Nanobody variants against the flagellar chaperone FliS

The target is the flagellar secretion chaperone FliS from Spirochaetales.

Target sequence: MAYGANPYGGYNTYREVGVKTASQGKLVVMLYEGAVLNLEKAIALIDPMGKIQASNIEAYGNYIQKVMDIISELQISLDMEKGGEIAKNLMSLYVYFNKTLLEATMDHKKDKLDFVHNMLSQLHESWIQASNSTANSSTQMPNSSPSFSIQG

Starting nanobody, numbered sequentially along the chain: EVQLVESGGGVVQPGGSLRLSCAASGFTGIIVLMYWYRQAAGIERELIASITSLGLASYVDSVKGRFTISRDNSENTMYLQMNSLRAEDTGLYYCTAVEGYDGPDFRLEVLDYWGQGTLVTVSS

Here is the predicted structure of the unmutated complex.
């Protein structure tokens, strides 16, 4: 079977992604949940015209700062020496996400937030599925092969 | 010298299809993320689709279900398959990319270069 030809069958990828301990896999899922929630709260403050009411500017910045702090924690949880190409790609994405979020604190562009929200949500779902297929206290990242795409 | 070259534009009737290509060269790191933008006359560039090196794709609502972004596994080349084209899809289509470095110190550079683009015209 082409897609399921064991990109993930019996395959414990959390060590290849470089999560430092098995218990950190559960923490990774929780961090994604927090990031997605706070990002959704920030997006909700942007009206259909792309404006944020003055009374909401501080809350908007606080929600985005929380997302950026959570992403920084995800960076710290990566084991770059053991995680191989998956860890390198995730690190680059995390750095890019934080750059994009910082820009959005200044220009308030919703499309930047929607992009990050979409990508974090897809990664979050992948971590949940990997966690459910191996053990409650550990997490694995899906295979990073481009032929295995997570549809958004 | 980093270079992005778009191709595959043309004139097509409404309901037609086109396939755009974006060839990236001169990068020294990993191309982590690639985007397609479009620009209609008198309007700022808009992001329409993106794809990561992990295969995660994202689309704006106006093209979702009609456009498919893909990436060549062996090359720094990205494609945009555009189906069910409409008059409002007319514009210059640009690509850009994000490079990540494979080393102990990660730096991300967003490529801000906007080449000539490739023109898509949807007209009856």

All structures and outcomes here are computed, with each verdict resting on a predicted interface score and not on an experiment.

1. Q: What happens on changing the binder's isoleucine 30 to asparagine, leucine 54 to glycine and leucine 56 to threonine? A: Predicted affinity falls, and the variant cannot be placed confidently on the target. In the starting design's CDR2, Leu54 rests against target Asn89, Leu90 and Ser144, and Leu56 against target Met119, Gln122 and Leu123. Lost nonpolar surface may be responsible, though no replacement is isolated.

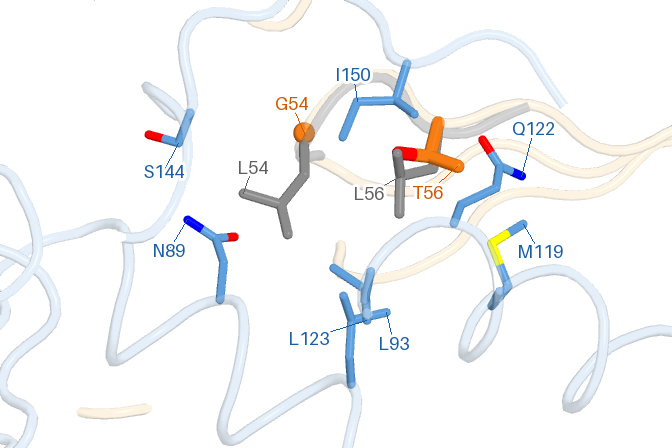
Leucine 54 to glycine and leucine 56 to threonine on the earlier pose, with old side chains gray, new ones orange and target residues, including Asn89 and Met119, blue. In every panel, a dashed line is a polar contact in that particular model; the text goes by what most predictions agree on, which may be fewer bonds.

2. Q: What about valine 32 to alanine, tyrosine 35 to methionine and threonine 52 to leucine? A: The variant scores below the working design. Originally, Val32 touches target Ser92 and Leu93, Tyr35 hydrogen-bonds to target Tyr96, and Thr52 meets target Leu93 and Met119. No reliable pose emerges to show which disturbance matters.

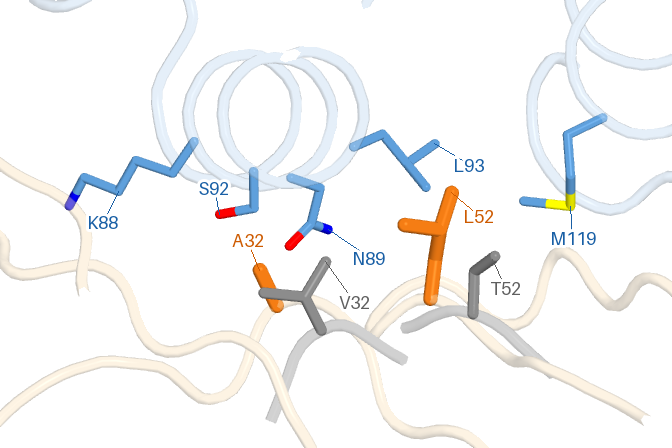
Threonine 52 to leucine and valine 32 to alanine, near target Ser92, Leu93 and Met119.

3. Q: How do alanine 57 to threonine, valine 98 to leucine and phenylalanine 106 to glycine fare? A: Together they are expected to hurt. Two alter CDR3 side chains that lie against the target, Val98 at target Tyr96 and Phe106 at target Lys88 and Met91, but the new contacts are too uncertain to assign blame.

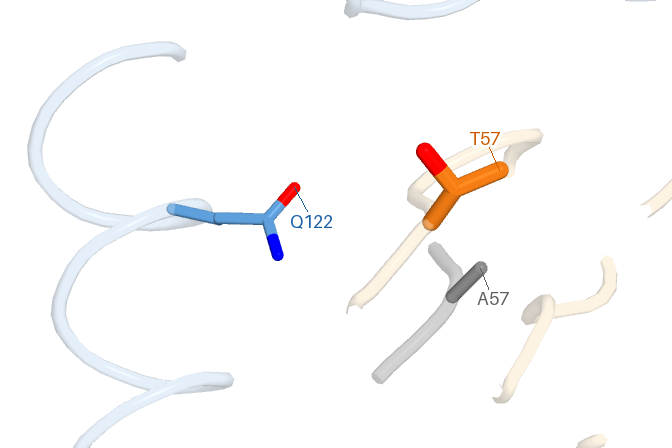
Alanine 57 to threonine, beside target Gln122.

4. Q: What follows from glycine 55 to arginine, leucine 56 to phenylalanine and aspartate 102 to isoleucine? A: This is expected to be a weaker binder, and its placement is uncertain. Isoleucine cannot keep Asp102's salt bridge to target Lys88, and the added bulk in CDR2 may also fit poorly.

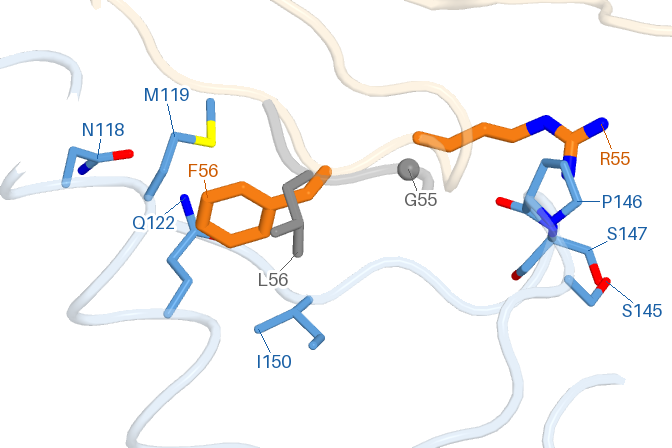
Leucine 56 to phenylalanine and glycine 55 to arginine on the earlier pose, near target Met119 and Gln122.

5. Q: What does isoleucine 30 to arginine do alone? A: Predicted affinity falls. Ile30, in CDR1, only grazes target Glu85 and Asn89, and the variant has no dependable pose, so the contacts leave the drop unexplained.

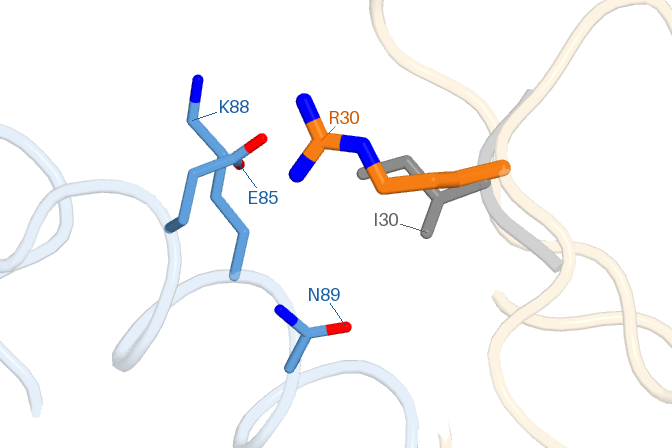
Isoleucine 30 to arginine on the earlier pose, near target Glu85, Lys88 and Asn89.

6. Q: What about tyrosine 35 to lysine, serine 50 to arginine and phenylalanine 106 to glycine? A: The variant scores about level with the working design and is not kept. In a shifted pose, Lys35 preserves the hydrogen bond to target Tyr96, Arg50 leans on target Phe115, and binder Leu108 reaches target Met91. These may offset the loss of Phe106's packing, Ser58's hydrogen bond and Asp102's salt bridge on the binder side.

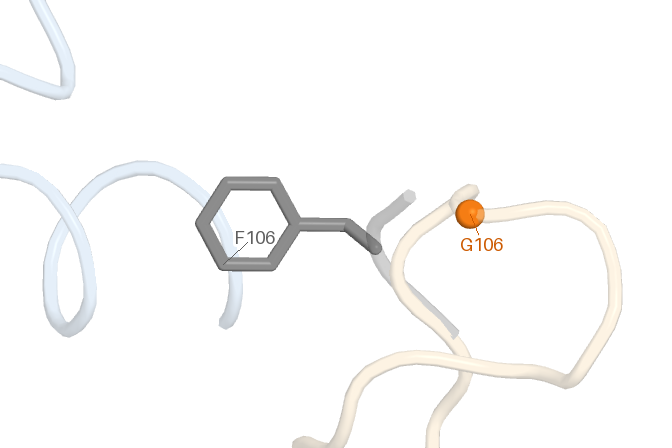
Phenylalanine 106 to glycine on the new pose, with no target residue near enough to draw.

7. Q: How does serine 58 to tyrosine fare? A: Predicted affinity rises, and this becomes the working design. Ser58, in CDR2, hydrogen-bonds to target Asn118, whereas tyrosine lies against target Asp114, Phe115 and Asn118. Covering this stretch of helix with a broad ring appears to be worth more than the small polar contact.

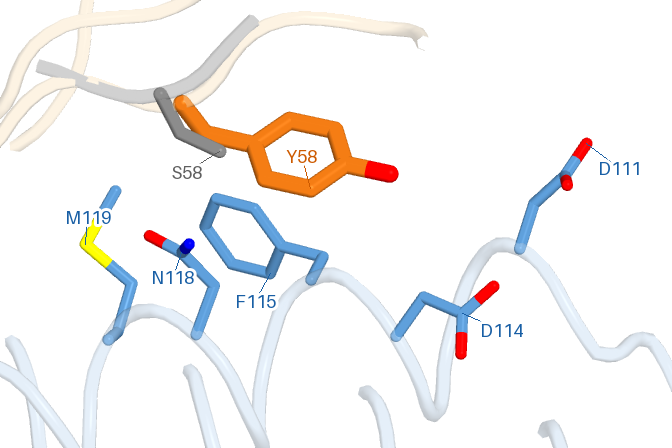
Serine 58 to tyrosine, with target Asp114, Phe115 and Asn118.

8. Q: What does alanine 57 to threonine do by itself? A: It is expected to help and is carried forward. Either residue hydrogen-bonds to target Gln122 through its backbone, so the contacts do not explain the gain. Variant 3 includes the same replacement, showing how a group can conceal a useful member.

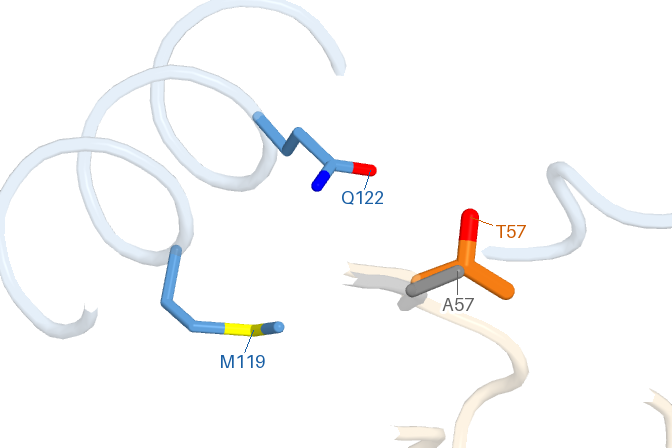
Alanine 57 to threonine, with target Met119 and Gln122.

9. Q: And valine 98 to leucine by itself? A: The variant scores far below the working design. Both side chains touch target Tyr96, but the pose moves with leucine. The longer side chain probably cannot fit here without displacing the binder.

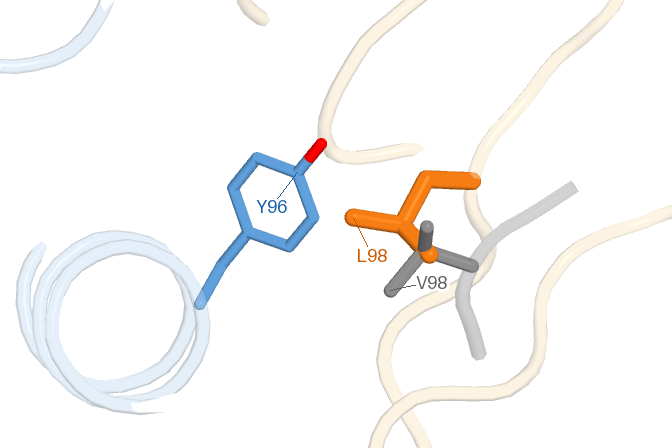
Valine 98 to leucine, beside target Tyr96.

10. Q: What follows from isoleucine 30 to serine, leucine 33 to isoleucine and tyrosine 58 to serine? A: Predicted affinity falls sharply. Ile30 now rests on target Lys88 and Asn89, while serine merely brushes the latter. Ile33 trades target Phe115 for Leu93, and Ser58 keeps target Phe115 but loses Asn118. Thinner packing at several sites is a plausible cause.

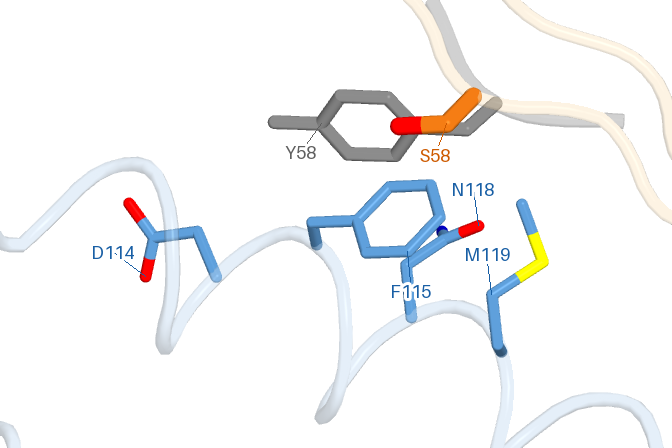
Tyrosine 58 to serine, with target Asp114, Phe115 and Asn118.

11. Q: What about valine 32 to isoleucine, leucine 33 to alanine and tyrosine 58 to serine? A: This variant is far inferior by the score, with no trustworthy pose. Alanine is probably too short to match Leu33's contact with target Tyr96 and Phe115, and the binder's ring at 58 is also gone. Their effects cannot be separated from that of Ile32.

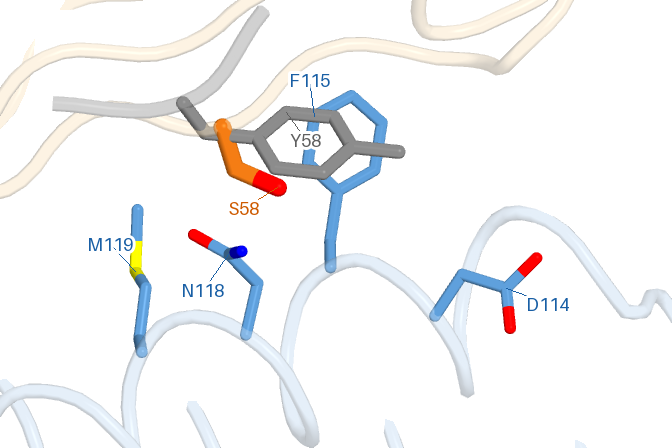
Tyrosine 58 to serine, near target Phe115, Asn118 and Met119.

12. Q: How does tyrosine 58 to valine fare? A: The variant is expected to be a much weaker binder. Valine still touches target Phe115 and Asn118 and even adds Met119, so contacts alone do not explain this. A small branched side chain may be a poor substitute for a flat aromatic face.

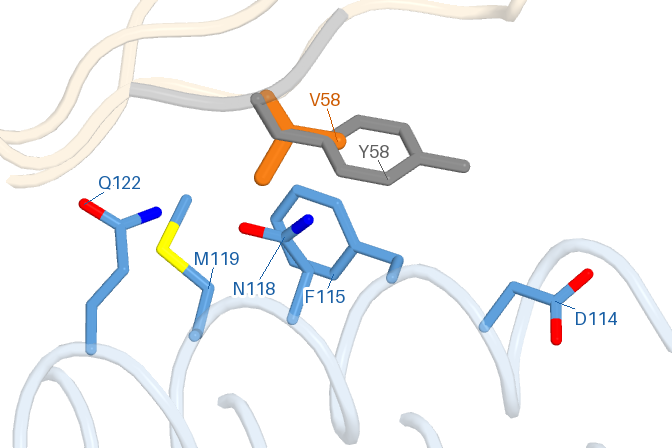
Tyrosine 58 to valine, with target Phe115, Asn118 and Met119.

13. Q: And tyrosine 58 to asparagine? A: Predicted affinity falls. Asn58 touches target Phe115 and hydrogen-bonds to target Asn118, which also gains a bond from the backbone of binder Thr57. As with serine, hydrogen bonding here seems not to make up for the ring.

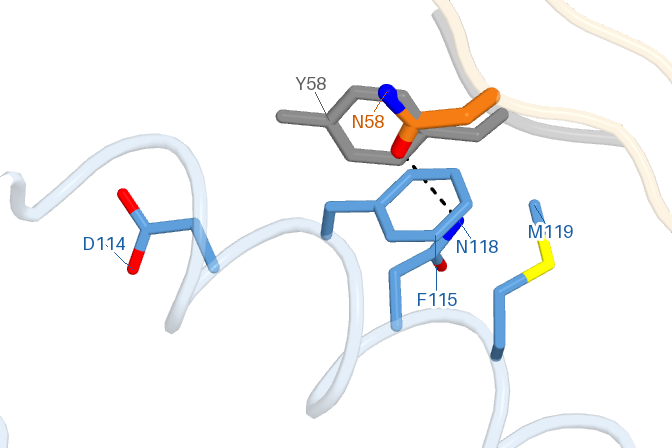
Tyrosine 58 to asparagine, with target Phe115 and Asn118.

14. Q: What comes of leucine 33 to glycine, serine 50 to methionine and leucine 56 to isoleucine? A: They are expected to hurt greatly, and the binding pose is unresolved. Glycine removes the side chain that meets target Tyr96 and Phe115, while the others reshape the binder near target Met119. Any of them could contribute.

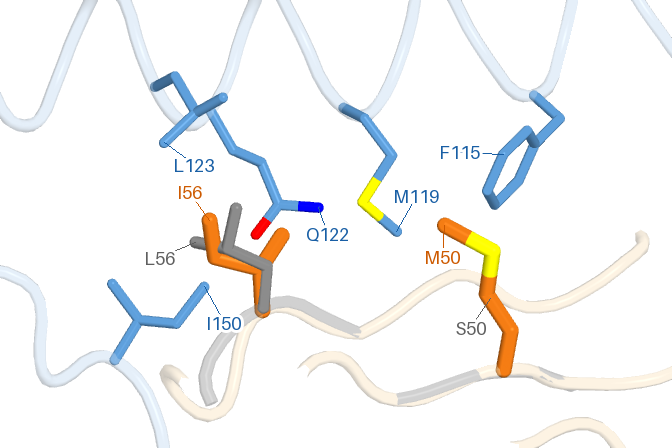
Leucine 56 to isoleucine and serine 50 to methionine on the earlier pose, near target Phe115, Met119 and Leu123.

15. Q: What about isoleucine 30 to arginine, tyrosine 35 to isoleucine and leucine 54 to aspartate? A: The variant scores above the working design and takes its place. Arg30 hydrogen-bonds to target Asn89, and Ile35 touches target Tyr96 without the former hydrogen bond. Asp54 leaves target Asn89, Leu90 and Leu93 for the target loop at Pro7 and Tyr8, hydrogen-bonding to the latter. As the pose shifts, some CDR packing is lost, but binder framework residues join in: Glu44 forms a salt bridge with target Lys109, and Leu47 meets target Phe115. Since Arg30 alone scores lower in variant 5, its effect may depend on context, and credit belongs to the set.

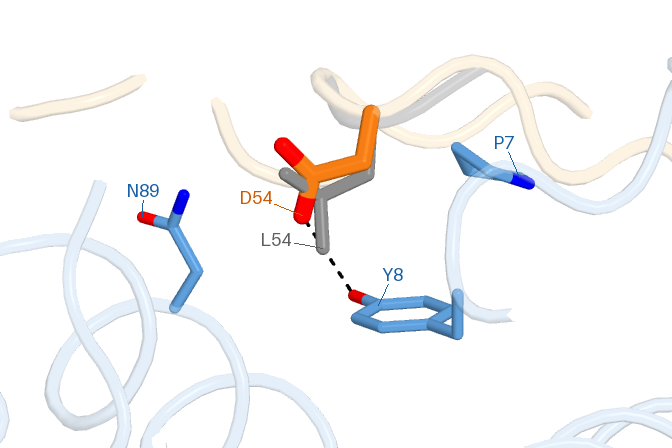
Leucine 54 to aspartate on the new pose, with target Pro7, Tyr8 and Asn89.

16. Q: What does aspartate 54 to leucine do? A: Predicted affinity is about unchanged, so Asp54 stays. Leucine exchanges the loop contacts for target Ile86, Asn89, Leu90 and Leu93. The polar and nonpolar arrangements seem comparable, suggesting that aspartate is not essential to the preceding gain.

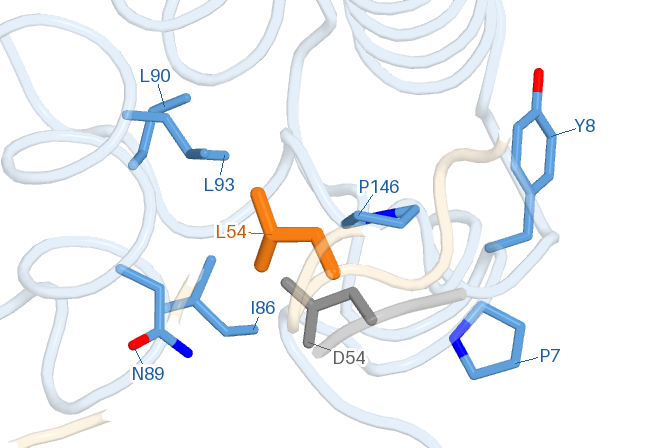
Aspartate 54 to leucine, with target Pro7, Tyr8, Asn89 and Leu93.

17. Q: How do aspartate 54 to tyrosine, leucine 56 to histidine and valine 110 to aspartate fare? A: The variant scores far below the working design. Tyr54 moves to target Asn89 and Leu93, His56 loses target Pro7 and Met119, and Asp110 gives up valine's contacts with target Ser92, Val95 and Tyr96. The pose shifts, and binder Arg30 loses its hydrogen bond. More polar side chains at 56 and 110 probably suit these largely nonpolar patches poorly, though neither is tested alone.

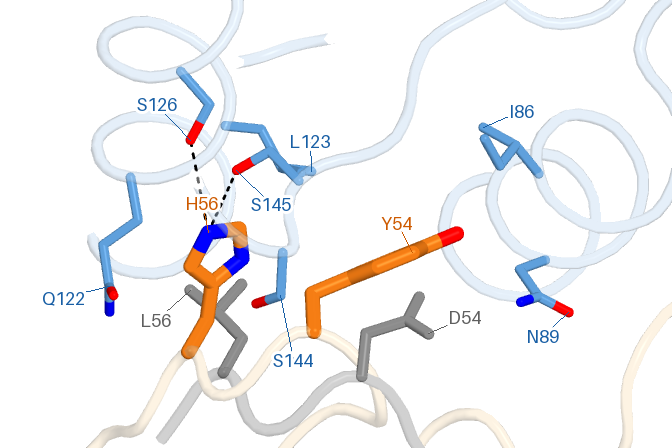
Aspartate 54 to tyrosine and leucine 56 to histidine, near target Asn89, Gln122 and Leu123.

The best design is variant 15, which is expected to be a much stronger binder than the start. It carries Arg30, Ile35, Asp54, Thr57 and Tyr58.

Final sequence: EVQLVESGGGVVQPGGSLRLSCAASGFTGRIVLMIWYRQAAGIERELIASITSDGLTYYVDSVKGRFTISRDNSENTMYLQMNSLRAEDTGLYYCTAVEGYDGPDFRLEVLDYWGQGTLVTVSS

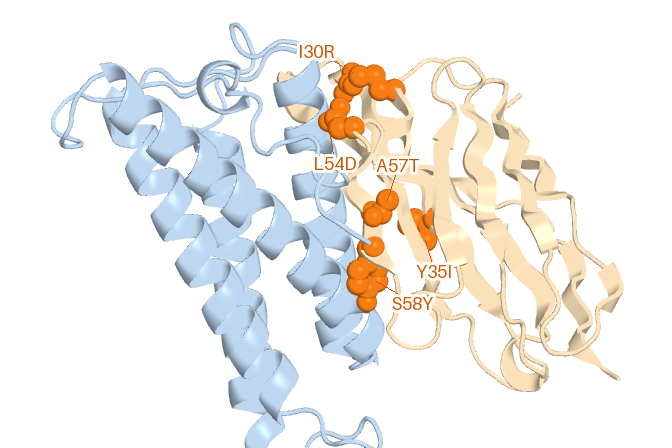
The final complex, with the target pale blue, the binder pale orange and side chains that differ from the start as orange spheres.

The predictions favor a binder that covers the target's helices with well-fitted, mostly nonpolar side chains. Single replacements give the clearest support for tyrosine at binder position 58, against target Phe115 and Asn118, threonine at 57, beside target Gln122, and compact valine at 98, against target Tyr96. Grouped replacements suggest, less firmly, keeping binder Leu33, Leu56 and Val110, and pairing Arg30 with Ile35. Position 54 accepts aspartate or leucine. In the final model, binder Glu44, Asp102 and Asp112 add salt bridges to target Lys109, Lys88 and Lys99, respectively.

The predictions disfavor smaller side chains at binder position 58, even those that hydrogen-bond, and a longer one at 98. They also disfavor Arg30 alone in the starting design, and combinations that shrink binder Leu33 or make positions 56 and 110 more polar.